# Minibinder variants against an actinomycete winged helix protein

A phenylalanine projected from one helix of the target, a winged helix DNA-binding domain-containing protein from Actinomycetes. The site also took in an adjoining loop and helices bearing both nonpolar and charged side chains. All structures and outcomes here were predictions of the interface and its quality, untested by experiment.

Target sequence: MEIDPLLADATRLKILALLASSDWADFSFVREGAGLSKSALSKQIGKLETHEYVEVHKGYVGKYPRTSLRLTDTGRAAIENHLAALRRIVDQSRDRPSR

Starting minibinder, 87 residues: SDELDALIVAGAMIASKKRKNEEARELMKDLVKELKKTKEGRKEAKKAVKDLLKFLKRHYKKSSGDQKKGIKAIIKAHKEIQKELNQ

Structure prediction before any mutation:
Amino acid sequence: MEIDPLLADATRLKILALLASSDWADFSFVREGAGLSKSALSKQIGKLETHEYVEVHKGYVGKYPRTSLRLTDTGRAAIENHLAALRRIVDQSRDRPSR
Amino acid sequence: SDELDALIVAGAMIASKKRKNEEARELMKDLVKELKKTKEGRKEAKKAVKDLLKFLKRHYKKSSGDQKKGIKAIIKAHKEIQKELNQ
Repeated sequence: MEIDPLLADATRLKILALLASSDWADFSFVREGAGLSKSALSKQIGKLETHEYVEVHKGYVGKYPRTSLRLTDTGRAAIENHLAALRRIVDQSRDRPSR
Repeated sequence: SDELDALIVAGAMIASKKRKNEEARELMKDLVKELKKTKEGRKEAKKAVKDLLKFLKRHYKKSSGDQKKGIKAIIKAHKEIQKELNQ
């Protein structure tokens, strides 16, 4: 049972999943994909950044502020390990008869 | 549901094309089989994947560069999942 407590939360898991396929993703893309308010996503990103799973870049497109998010190598390893843990749980519930 | 959450994660990992891509694809197939055991599970999974694809296609149209490529990969992965759910 090697479940990462940060990834046990379905919302944080979805955020990391949305980040896994690109180098950088817009804050708005992740917010809409996760179904969160701006403040709720900011709170979740703060937690993930503190644990070094996510990197935040604040820049501009023209004169408008733009926040971009990236999955770090540590965060990527965490989600990959979580997938392996989910595989083991699924295998136990499916492939082995219960008593 | 935990199975549905895991399915979304499996799709993302297939899209990332990292070393665990094959494991993610195999997990996806097993999760689809599990979700198809009930009409409710199948219906919920189909709706979730359809809604996610609709969201992704909308963002794909207005995205560029690396993010556009990433969204395209997620779309491809979830179309694969949708195909498995419909079989």

Each candidate carried one mutation and was compared with the reference, the best design up to that point.

## Q67M

Binder Q67, in helix 4, lay against target A25 and D26 and hydrogen-bonded to the D26 backbone. Methionine was predicted to be neutral and was not kept. It lost the hydrogen bond but reached target F29, so added nonpolar contact may have offset the loss.

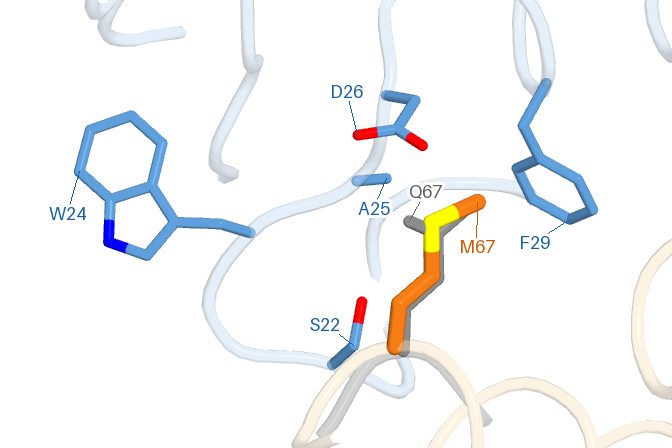
Q67M, with the old side chain in gray, the new one in orange, and target residues including A25, D26 and F29 in blue. In every panel, a dashed line is a polar contact in that particular model; the text follows the consensus of the predictions, so the two can differ.

## D66H

Neighboring binder D66 touched target S22 and D23 and hydrogen-bonded to the backbone of D23 and W24. With histidine, the modelled interface was essentially as good, and the reference stood. H66 retained only the contact with D23, suggesting that those hydrogen bonds brought little net benefit.

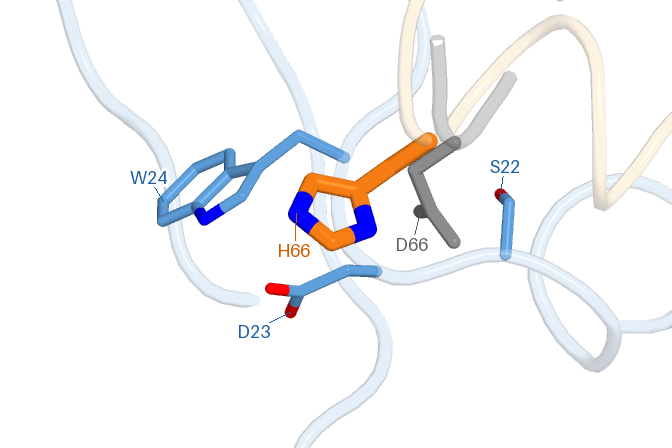
D66H beside target S22, D23 and W24.

## K20N

Binder K20, in the loop after helix 1, rested against target E80. The calculation was indifferent to asparagine, so lysine stayed. N20 only grazed E80, and the original contact was probably peripheral.

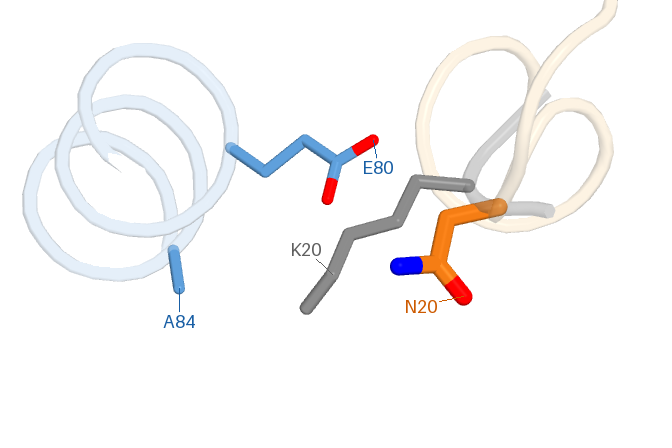
K20N near target E80 and A84.

## D66K

Lysine reversed the charge of binder D66, which had contacted the target loop from S22 to W24. This mutation was predicted to be neutral and was set aside. K66 formed a salt bridge with target D23, perhaps an even trade for the backbone hydrogen bonds, although the histidine result suggested a simply tolerant position.

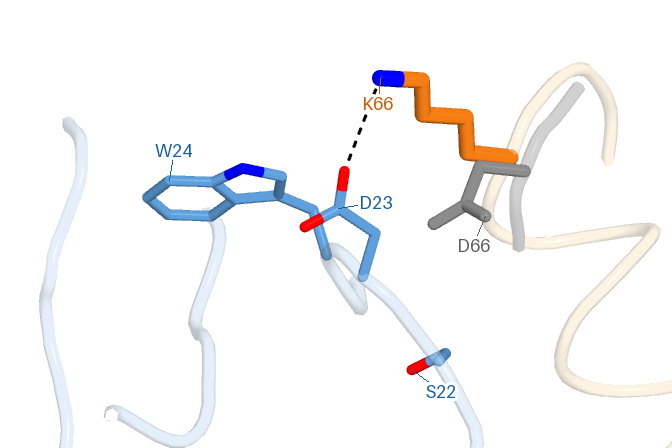
D66K alongside target S22, D23 and W24.

## H59I

In helix 3, binder H59 sat against target F29 and hydrogen-bonded to E32. The modelled interface deteriorated sharply with isoleucine. I59 touched target F29 and G33 but could not supply the hydrogen bond. Binder F55 and L56 also lost contact with F29, and F55 with E32, so the branched side chain probably unsettled the whole cluster.

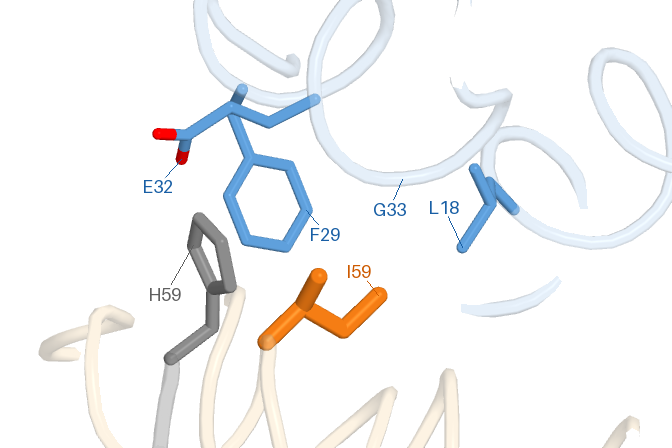
H59I among target L18, F29, E32 and G33.

## I71M

Binder I71 met target F29 from helix 4. Methionine was disfavored by the calculation. It still touched F29, but binder D66 and Q67 lost their hydrogen bonds to the backbone of target D23 and D26, respectively. The longer side chain may have changed how helix 4 sat along the loop.

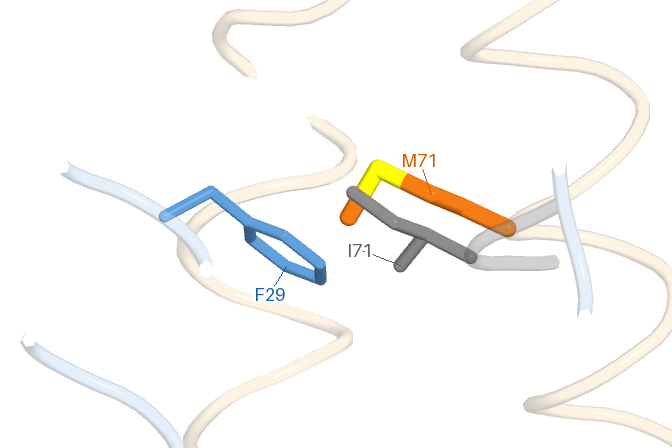
I71M next to target F29.

## A15S

Binder A15, in helix 1, made only glancing contact with target S21. Serine left the modelled interaction about as strong and was not adopted. It remained at the fringe of S21, while binder M13 gained contact with target A20. The added hydroxyl apparently found no useful partner.

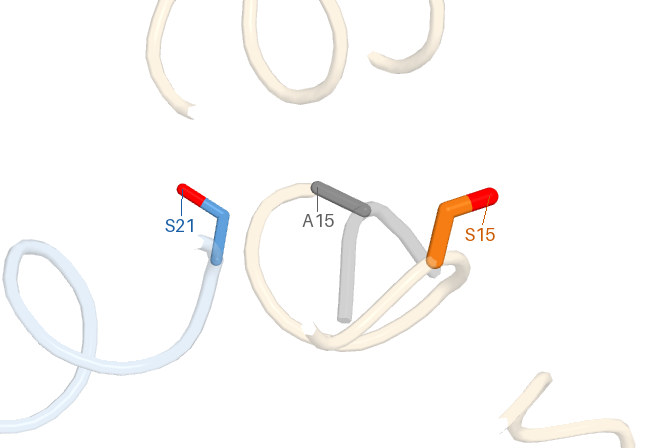
A15S near target S21.

## F55N

The ring of binder F55, in helix 3, covered target F29, E32 and G33. Asparagine made the modelled interaction much weaker. N55 merely brushed E32, and a new salt bridge from binder R58 to that glutamate did not compensate. A small amide probably could not fill the space beside F29 and over the glycine.

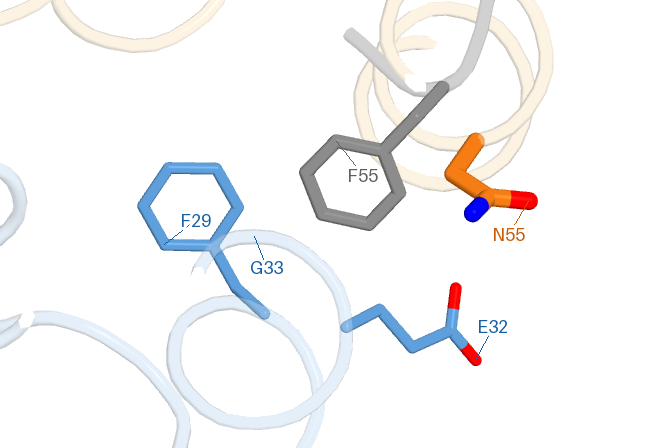
F55N facing target F29, E32 and G33.

## F55R

Arginine was the next replacement for binder F55 over target F29, E32 and G33. The calculation strongly disfavored it, leaving the starting design as the reference. The candidate could not be placed reliably on the target, so its contacts were unknown. Together with asparagine, it suggested that this patch needed nonpolar bulk, which length alone could not replace.

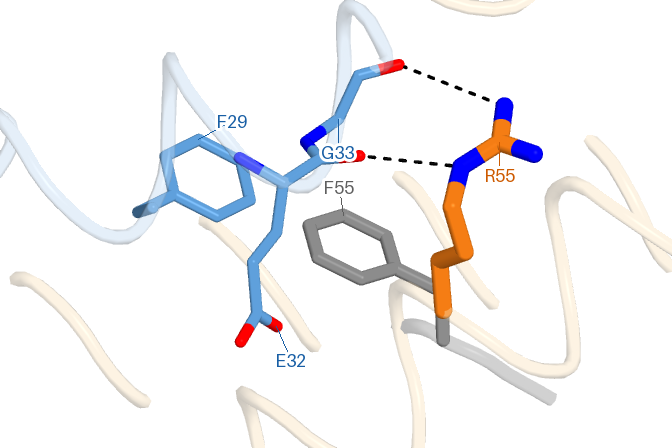
F55R with target F29, E32 and G33.

## I74Q

Binder I74, in helix 4, leaned on target S21. With glutamine the modelled interface improved, and this candidate became the reference. Q74 kept the contact and added a hydrogen bond to S21, plausibly because an amide suited the polar serine better than a hydrocarbon did. Elsewhere, binder R58 gained a salt bridge with target E32, and binder L27 lost contact with target L83.

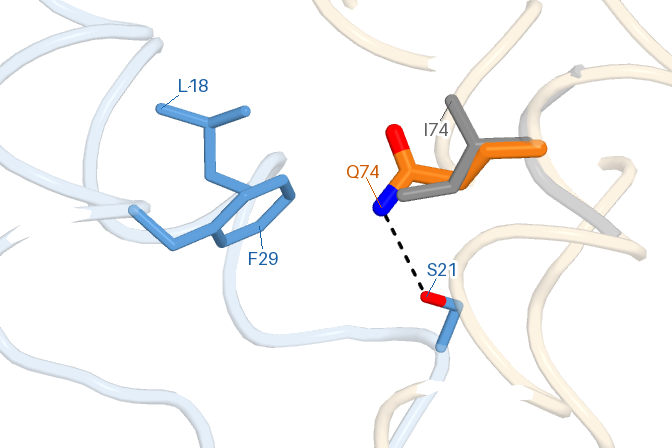
I74Q among target L18, S21 and F29.

## A12G

The methyl group of binder A12, in helix 1, met target A17. Its removal was predicted to be beneficial, and A12G joined I74Q in the reference. G12 hardly reached A17, but binder D5 now contacted target A10 and formed a salt bridge with K14. Glycine usually costs helix stability, yet here it may have let the helix settle more favorably against the target.

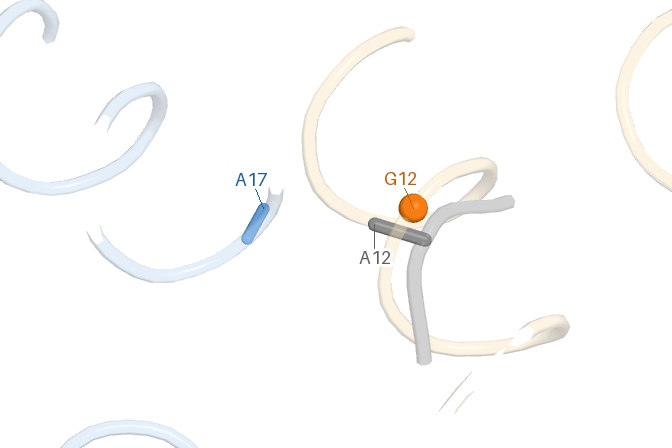
A12G opposite target A17.

## R58V

Binder R58, in helix 3, formed a salt bridge with target E32 in this reference. Valine was neither favored nor disfavored, so arginine remained. V58 had no persistent target partner. Distant contacts shifted as well: binder E3 gained a hydrogen bond to target S93, while binder E26 lost its salt bridge with target R87. The bridge to E32 appeared dispensable, though gains elsewhere may have masked its loss.

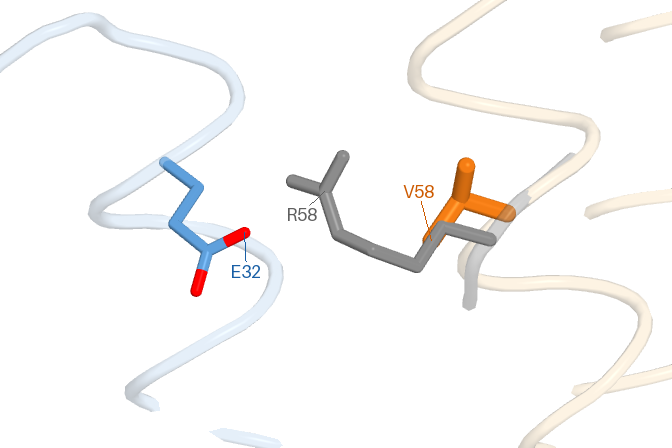
R58V near target E32.

## L52Q

Binder L52, also in helix 3, had no lasting contact with the target. Glutamine was favored by the calculation and was carried forward with A12G and I74Q. Q52 itself only skimmed target L18, but binder F55 now lay against that leucine. The benefit may therefore have been indirect, through better seating of the aromatic ring.

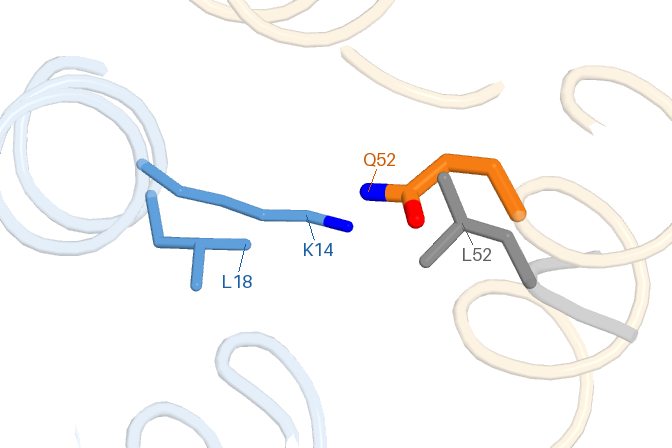
L52Q near target K14 and L18.

## M13V

From helix 1, binder M13 spanned target A17, A20, I79 and L83. The modelled interaction got weaker with valine, and methionine stayed. V13 kept I79 and L83 but lost both alanines, probably being too short to bridge the two target helices. Other losses included the salt bridge between binder K18 and target D73.

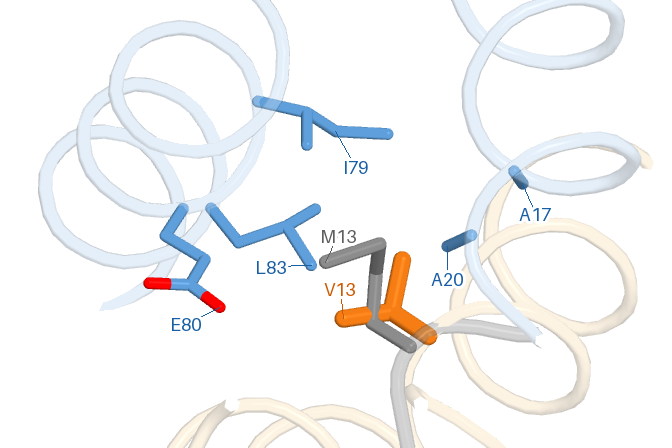
M13V among target A17, A20, I79 and L83.

## E34D

Binder E34, in helix 2, had touched target R94 in the starting design but had no consistent partner in this reference. Shortening it to aspartate was predicted to be neutral, and the reference was unchanged. D34 likewise stayed clear of the target, the likely reason it mattered little, although binder L27 regained contact with target L83.

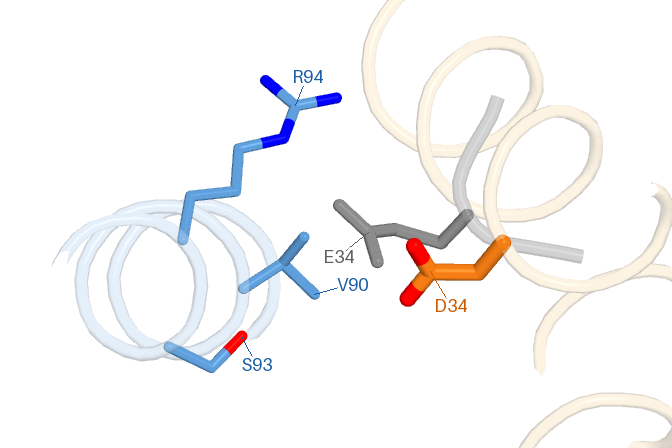
E34D with target V90, S93 and R94.

## L56V

Binder L56, in helix 3, pressed against target F29. The modelled interface deteriorated with valine, so leucine was retained. V56 no longer held any stable target contact, presumably because it lacked the reach. The distant salt bridge from binder K18 to target D73 also disappeared, a change the local contacts did not explain.

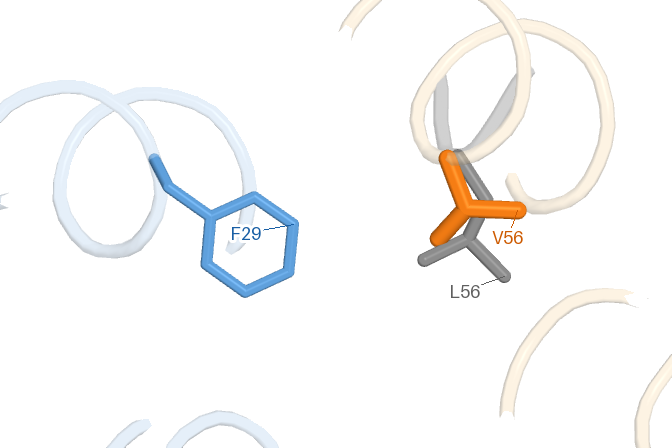
L56V beside target F29.

## The design with A12G, L52Q and I74Q

The best design overall combined A12G, L52Q and I74Q. Its interface was predicted with confidence and was strongly favored over that of the starting design.

Final sequence: SDELDALIVAGGMIASKKRKNEEARELMKDLVKELKKTKEGRKEAKKAVKDQLKFLKRHYKKSSGDQKKGIKAQIKAHKEIQKELNQ

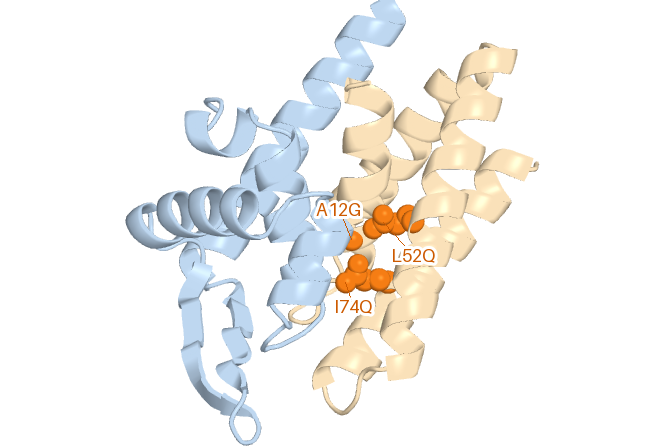
The whole final complex, with the target in pale blue, the binder in pale orange and the side chains that differ from the start as orange spheres.

## What the predictions favored

The predictions favored a close-fitting cluster around target F29: an aromatic ring at binder F55, the reach of leucine at L56, the shape of isoleucine at I71, and H59 both touching F29 and hydrogen-bonding to target E32. A second nonpolar patch, formed by target A17, A20, I79 and L83, suited the long side chain of binder M13.

Around these anchors, the calculation preferred glutamine at binder position 74, which in the final model hydrogen-bonded to target S21 and the L18 backbone. It also preferred glycine at binder position 12 and glutamine at 52, both apparently for their effects on nearby residues. Binder K18, E26 and D30 formed salt bridges along the target helix bearing D73, R87 and R94, but were never mutated, so their contribution remained uncertain.

Binder positions 15, 20, 34, 58, 66 and 67 tolerated the mutations tried without predicted gain. The changes to avoid, according to the calculation, were polar or charged replacements for binder F55 and isoleucine at 59 above all, followed by methionine at 71 and shortening M13 or L56 to valine.